The target is Golgi SNAP receptor complex member 1 from Mesangiospermae.

Target sequence: MTDSNLELQESGWEELRREARKIEGDLDVKLSSYAKLGARFTQGGYVESGSPSVSRSWKSMEMEIQSLLEKLLDINDSMSRCAASATPATSVTQKLARHRDILHEFTQYMEINNLCIVVARIC

Starting minibinder: NEEEEEEIEEEIRKINEQFDNFEPQLEVFEPLVEQLQKKIEERNSDEDDDEVPPEIESILSQLAKIAAELFSVFEEARKIRRKRRRIFE

Backbone model:
């Protein structure tokens, strides 16, 4: 009998997954807050958003979110390596795919938010 | 609970389908931002207080519509992720 789950536990799979879920939760909150700053242009016209204090707030949130996204990407790559070095069960493959989907969704959402902030600064 | 798990998985599948539709919208969004930037720069030296030109207003309306759709989908996904964390922690 070959038990690939024991190999995954020895490779730190569970710790990586726990860390990914923690960062995903943090990103859920921060991206939602970031989107509120960018969405101001949707109120029907030009909005002056180039003030120094508003620009600092967006830049600080942008940097924090970008750092978290980079860390989450690294964790996802590490999880993929752990799964690839074992013969993982279907449930492990599905969980890995789920984390990749979430990272992709966060990345797309960040791209849109960054563009919305460009629009808000133009206006 | 298996019933809650299955409902959450179905909700996740529906949200993933909506995210799959985002890429065409991004392809429209980015050029519109570039068009807006150029049109604003063309007016910069005049500093006229006249009404917003219709073409700029149209671009902003399109951008707002796309952004609102994406924000709505992300907020729904956020609710599902929070529900899943409560159940599986």
């Amino acid at each position: 009998m070959t038990d690939s789950n024991l190999e995954l536990q020895e490779s730190g799979w569970e710790e990586l997954r726990r860390e990914a879920r923690k960062i995903e939760g943090d990103l859920d909150v921060k991206l939602s807050s970031y989107a509120k700053l960018g969405a101001r242009f949707t109120q029907g016209g030009y909005v002056e958003s180039g003030s120094p204090s508003v620009s600092r707030s967006w830049k600080s949130m942008e940097m924090e979110i970008q750092s978290l996204l980079e860390k989450l990407l690294d964790i996802n790559d590490s999880m993929s390596r752990c799964a690839a070095s074992a013969t993982p069960a279907t449930s492990v493959t599905q969980k890995l795919a789920r984390h990749r989907d979430i990272l992709h969704e966060f990345t797309q959402y960040m791209e849109i938010n960054n563009l919305c902030i460009v629009v808000a600064r133009i206006c | 609970n298996e019933e809650e798990e299955e409902e959450i998985e179905e909700e996740i599948r529906k949200i993933n389908e909506q995210f799959d539709n985002f890429e065409p919208q991004l392809e429209v969004f980015e050029p519109l931002v570039e068009q807006l930037q150029k049109k604003i720069e063309e007016r910069n030296s005049d500093e006229d207080d006249d009404e917003v030109p219709p073409e700029i207003e149209s671009i902003l309306s399109q951008l707002a519509k796309i952004a609102a759709e994406l924000f709505s989908v992300f907020e729904e996904a956020r609710k599902i992720r929070r529900k899943r964390r409560r159940i599986f922690e």

Nothing here was measured in the lab, so all structures and binding effects are computational predictions.

Round 1 tested V52->I, and the predicted outcome was an essentially unchanged complex. Position 52 sat in a binder loop, where neither valine nor the slightly larger isoleucine kept a steady hold on the target. The starting design remained the baseline, meaning the best design so far and the one on which each new variant was built.

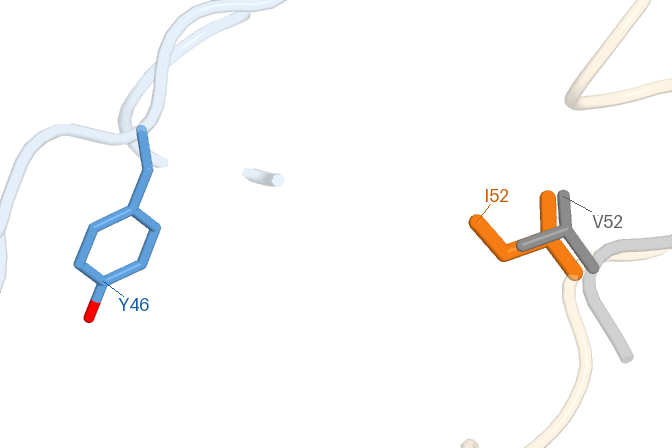
V52->I near target Y46, with the old side chain in gray, the new one in orange and target residues in blue. In every panel, a dashed line is a polar contact in that particular model; some don't hold up in repeat predictions, and the text doesn't count them.

Round 2 combined I12->F and Q37->L, which left the modelled interaction about as it was. Both sat on the binder's first helix. F12 lay against target R98 just as isoleucine had, while L37 kept glutamine's contact with target I122 and also reached V118. Leucine looked well suited to those greasy neighbors, but the pair brought no net gain and was not kept.

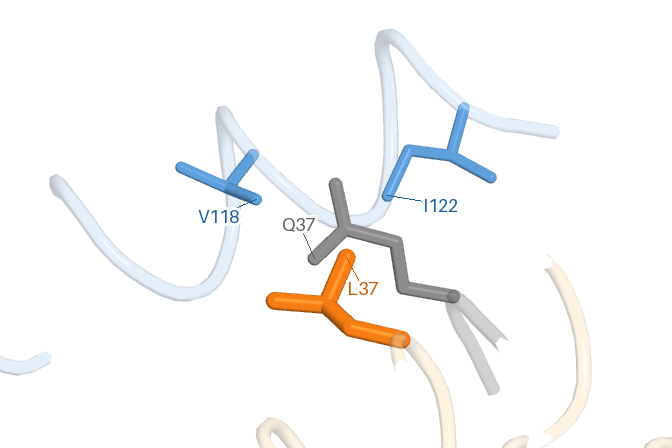
Q37->L with target V118 and I122.

Round 3 was A67->T, and my guess from the prediction is that it weakened binding a great deal. A67, on the binder's second helix, had only grazed target F41 and C116, yet with threonine there was no reliable docked arrangement. A branched, polar side chain may have been too much for a spot where the helices came close.

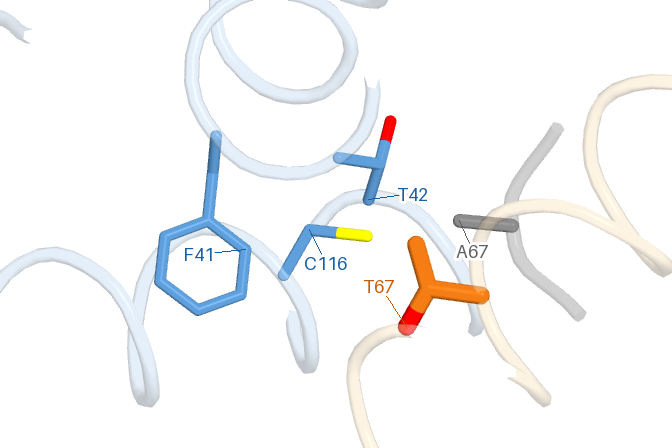
A67->T with target F41, T42 and C116.

Round 4 put L36->I and A64->N on the binder, and predicted affinity fell relative to the baseline. On the first helix, position 36 switched from target V119 to I122. On the second, N64 still rested against target T42 and added a hydrogen bond to its backbone. Other contacts formed too, but binder F29 came away from target I112, L115 and C116. That lost hydrophobic packing may have outweighed the gains, though neither substitution could be blamed individually.

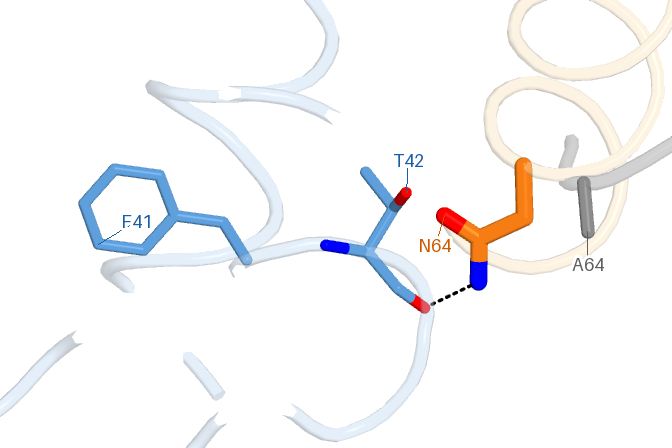
A64->N with target F41 and T42.

In round 5, the computed outcome of L63->F was a less stable complex. Leucine on the binder's second helix had sat against target F41 and V119. Phenylalanine kept V119 but traded F41 for L115 and C116, while binder F29 lost C116 and binder E30 lost L115. The larger ring seemed to compete with its own neighbors for the same surface.

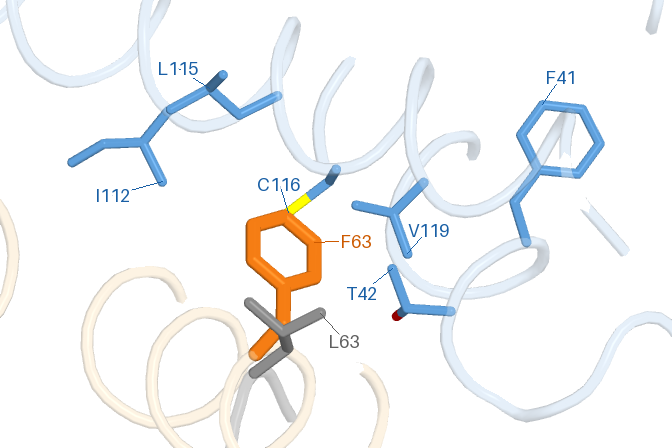
L63->F among target F41, I112, L115, C116 and V119.

Due to F74->R in round 6, the predicted interaction was undermined. The phenylalanine, on the binder's second helix, had nestled among target L31, F106 and Y109. Arginine retained Y109 and reached C116 but let go of L31 and F106. A flexible, charged side chain was probably a poor replacement for a flat ring in this hydrophobic patch.

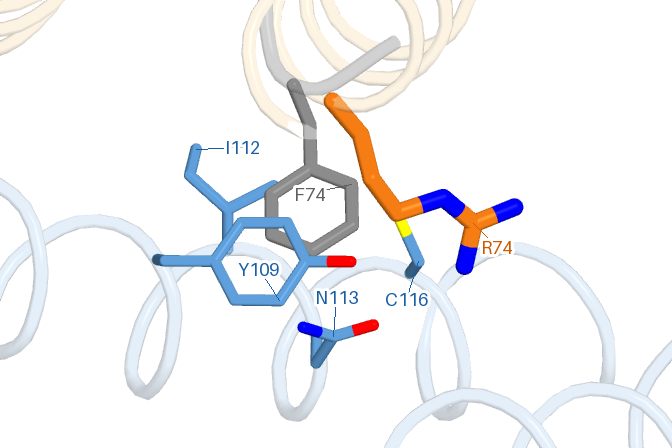
F74->R with target Y109, I112, N113 and C116, with the old binder laid onto the new pose.

Round 7 tried R78->Q, which I would expect from the modelling to weaken binding severely. Arginine on the binder's second helix had leaned against target D28, and the glutamine variant could not be placed on the target with confidence. Losing a long, positive side chain beside an aspartate was a plausible cause.

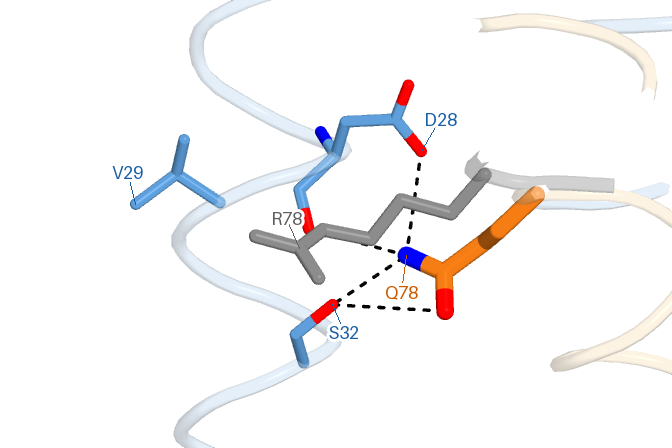
R78->Q with target D28, V29 and S32.

The round 8 variant carried I56->M, and its computed affinity dropped below the baseline's. I56, on the binder's second helix, had no persistent target contact in that design, and the methionine version gave no dependable pose. The contacts did not explain this result.

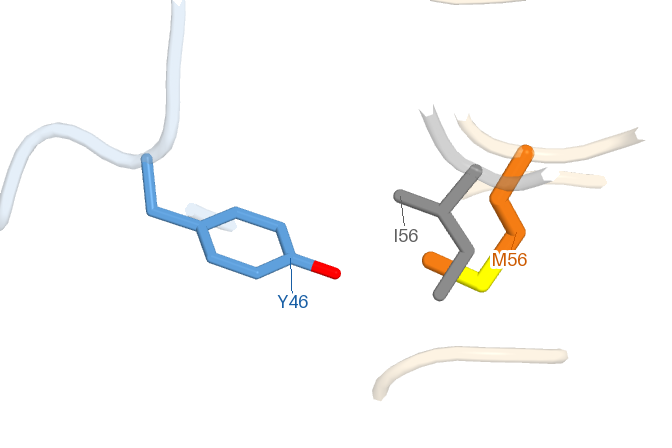
I56->M near target Y46, with the variant laid onto the earlier design's pose.

Round 9 paired F29->L with E30->V, and the predicted outcome was a destabilized complex. On the binder's first helix, F29 had covered target I112, L115 and C116, whereas leucine held none of them steadily. E30 had rested on target L115, while valine only brushed L115 and E111. Shortening both side chains probably left this stretch poorly covered, despite some new packing elsewhere.

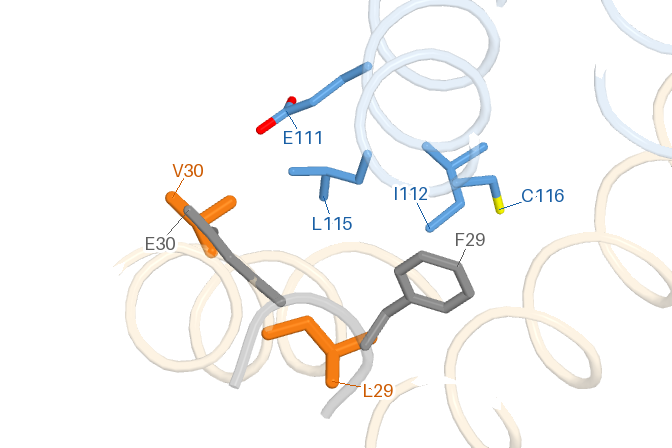
F29->L and E30->V with target E111, I112, L115 and C116.

With F74->E in round 10, the modelled interaction was badly undermined. The binder's ring against target L31, F106 and Y109 was gone, and no trustworthy pose emerged. Both charges had now fared worse than phenylalanine here, suggesting a need for hydrophobic bulk. Glutamate may have suffered more because it was shorter than arginine and brought negative charge near target D28.

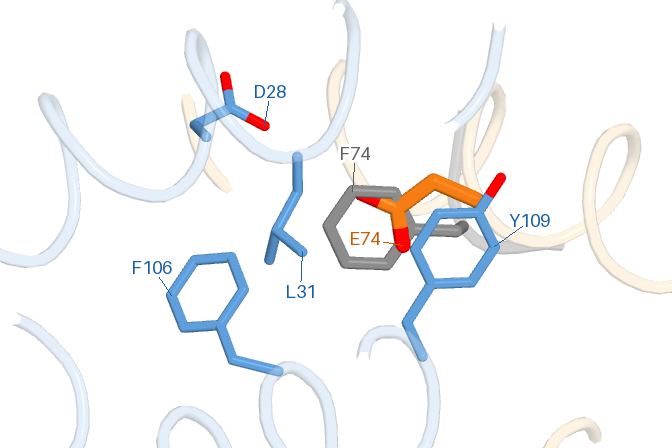
F74->E with target D28, L31, F106 and Y109.

Round 11 was E30->K, and my reading of the prediction is that it strengthened binding. Glutamate had lain against target L115, whereas lysine formed a salt bridge with target E111. Reversing the charge next to an acidic residue likely accounted for the gain. Binder L36 also picked up target I122, while binder E9 lost its salt bridge to target R98. This variant became the baseline, and K30 was carried forward.

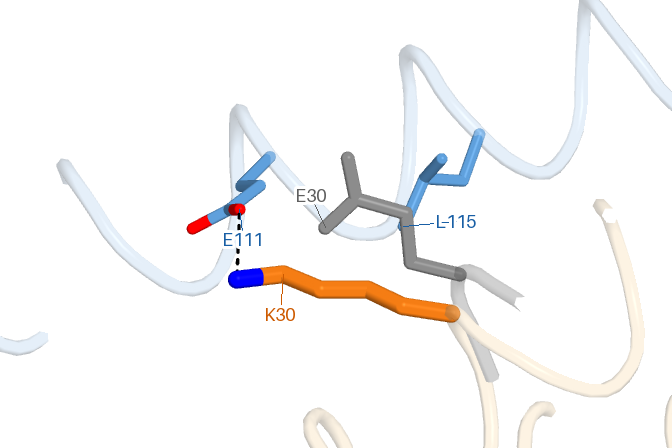
E30->K with target E111 and L115.

Round 12 added A64->V and R78->M to that binder, and predicted affinity decreased. V64 touched target F41 and T42, as alanine had. R78 had lain against target D28 and S32 and hydrogen-bonded to the D28 backbone, but methionine kept only the D28 packing. Binder E75 also lost its hydrogen bond to target S32, and binder R81 its salt bridge to D28. Together with round 7, this suggested that arginine supported a local polar network, although V64 could have shared the blame. The pair was dropped.

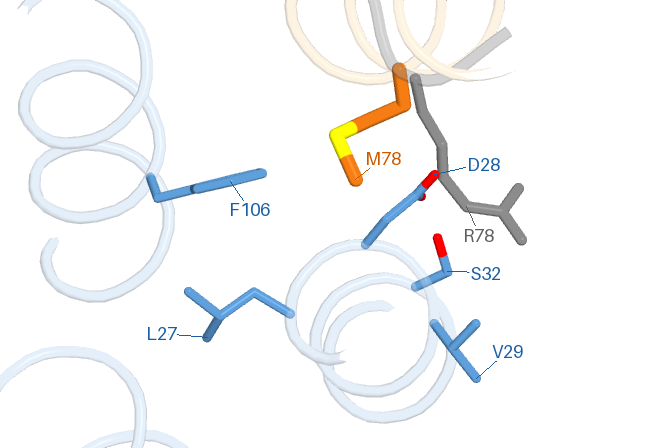
R78->M with target D28, S32, F106 and neighboring residues.

Round 13 combined I12->F and L26->I, and the computed outcome was a much more stable complex. F12 again simply took over the contact with target R98. Leucine at 26 had touched target E111 and I112, while isoleucine touched only I112.

The new contacts appeared between these positions on the binder's first helix. F19 and E23 settled against target Q108, and E23 hydrogen-bonded to target H104. Farther along, binder F29 released target L115 and C116, and binder L36 released V119. I would infer that the helix had found a better seat. I12->F had brought no gain with a different partner in round 2, but neither substitution was tested alone, so the credit belonged to the pair. Both joined K30 in the new baseline.

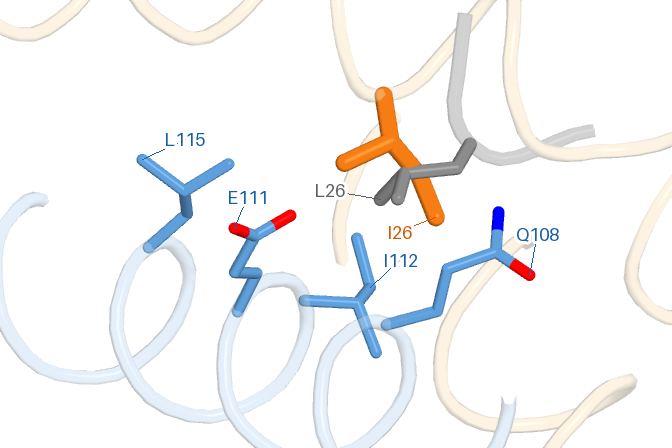
L26->I with target Q108, E111, I112 and L115.

After K30->F and F71->N in round 14, the predicted interaction was more or less undisturbed. F30 gave up lysine's salt bridge but packed against target E111 and L115. On the binder's second helix, F71 had only skimmed target A35 and Y109, whereas asparagine lay against Y109 and hydrogen-bonded to it. Binder R78 also gained a salt bridge to target D28. Gains and losses may have cancelled, and the baseline stayed as it was.

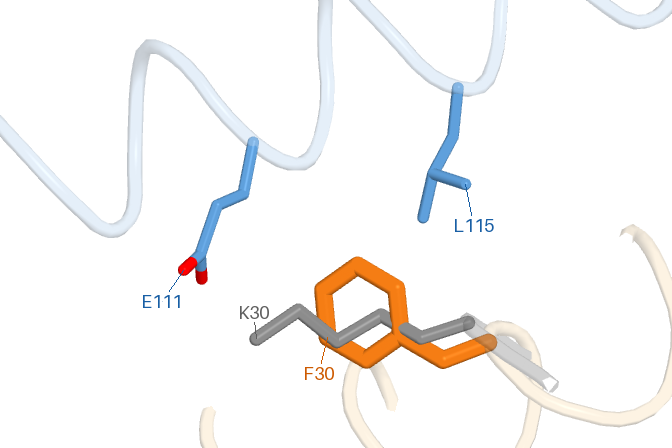
K30->F with target E111 and L115.

Round 15 tested A67->L with F88->Q, and my guess from the computed result is that binding weakened sharply. Alanine had lightly touched target I112, N113 and C116, while leucine pressed against Y109, N113 and C116. Near the binder's C-terminus, Q88 grazed target R17, R21 and K95, where phenylalanine had made no lasting contact. Packing increased around position 67, but binder F19 and E23 lost target Q108, and binder R81 lost its packing on D28. Given round 3, I suspected that extra bulk at 67 had disturbed the fit, though Q88 could not be ruled out.

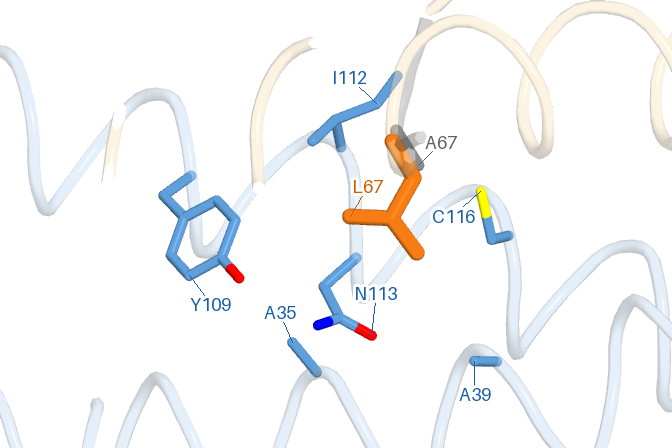
A67->L with target Y109, I112, N113, C116 and neighboring residues.

The round 16 variant had F19->H, and predicted affinity fell far below the baseline's. Binder F19 had lain against target E105 and Q108, with a backbone hydrogen bond to Q108. Histidine kept only E105. Binder E23 lost target H104 and Q108, and binder I26 lost I112, while binder F29 settled onto I112, L115 and C116. This resembled a reversal of round 13, as though the smaller, more polar ring could not hold the helix in its better position.

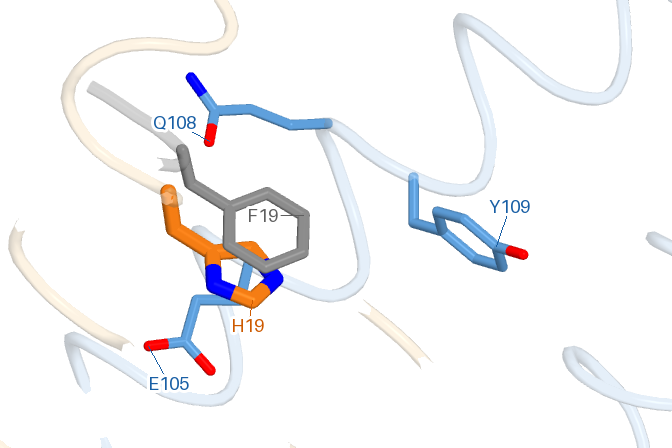
F19->H with target E105, Q108 and Y109.

The best design overall was therefore the one from round 13, carrying I12->F, L26->I and E30->K. It was predicted to bind far better than the start, and its modelled interface was confident.

Final sequence: NEEEEEEIEEEFRKINEQFDNFEPQIEVFKPLVEQLQKKIEERNSDEDDDEVPPEIESILSQLAKIAAELFSVFEEARKIRRKRRRIFE

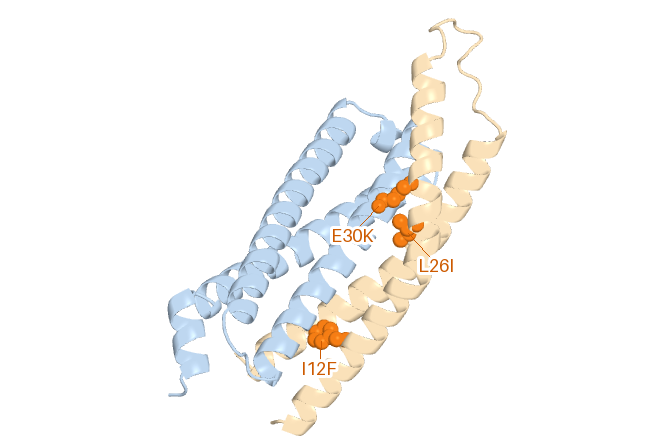
The whole final complex, with the target in pale blue, the binder in pale orange and the side chains that differ from the start as orange spheres.

For this target, the predictions favored a hydrophobic core flanked by well-matched polar contacts. On the binder's first helix, that meant phenylalanine at 19 against target E105 and Q108, E23 reaching H104, and the F12 and I26 pair against R98 and I112. Position 30 did better with lysine than glutamate beside target E111, although phenylalanine was tolerated there in combination with N71. Binder V33, I40, I56, L60 and L63 covered the greasy target surface around L115, V118, V119 and I122.

On the second helix, the predictions favored leucine at 63, a small alanine at 67 and phenylalanine at 74 against target L31, F106 and Y109. They also favored arginine at 78, which joined binder E75, R81 and R85 in a polar cluster around target D28 and S32.

The changes to avoid were a charge at 74, histidine at 19, extra bulk at 63 or 67, methionine at 56 and loss of the arginine at 78. Extra contacts at a substituted position did not reliably improve predicted binding, so it was worth checking each time what the rest of the interface had given up.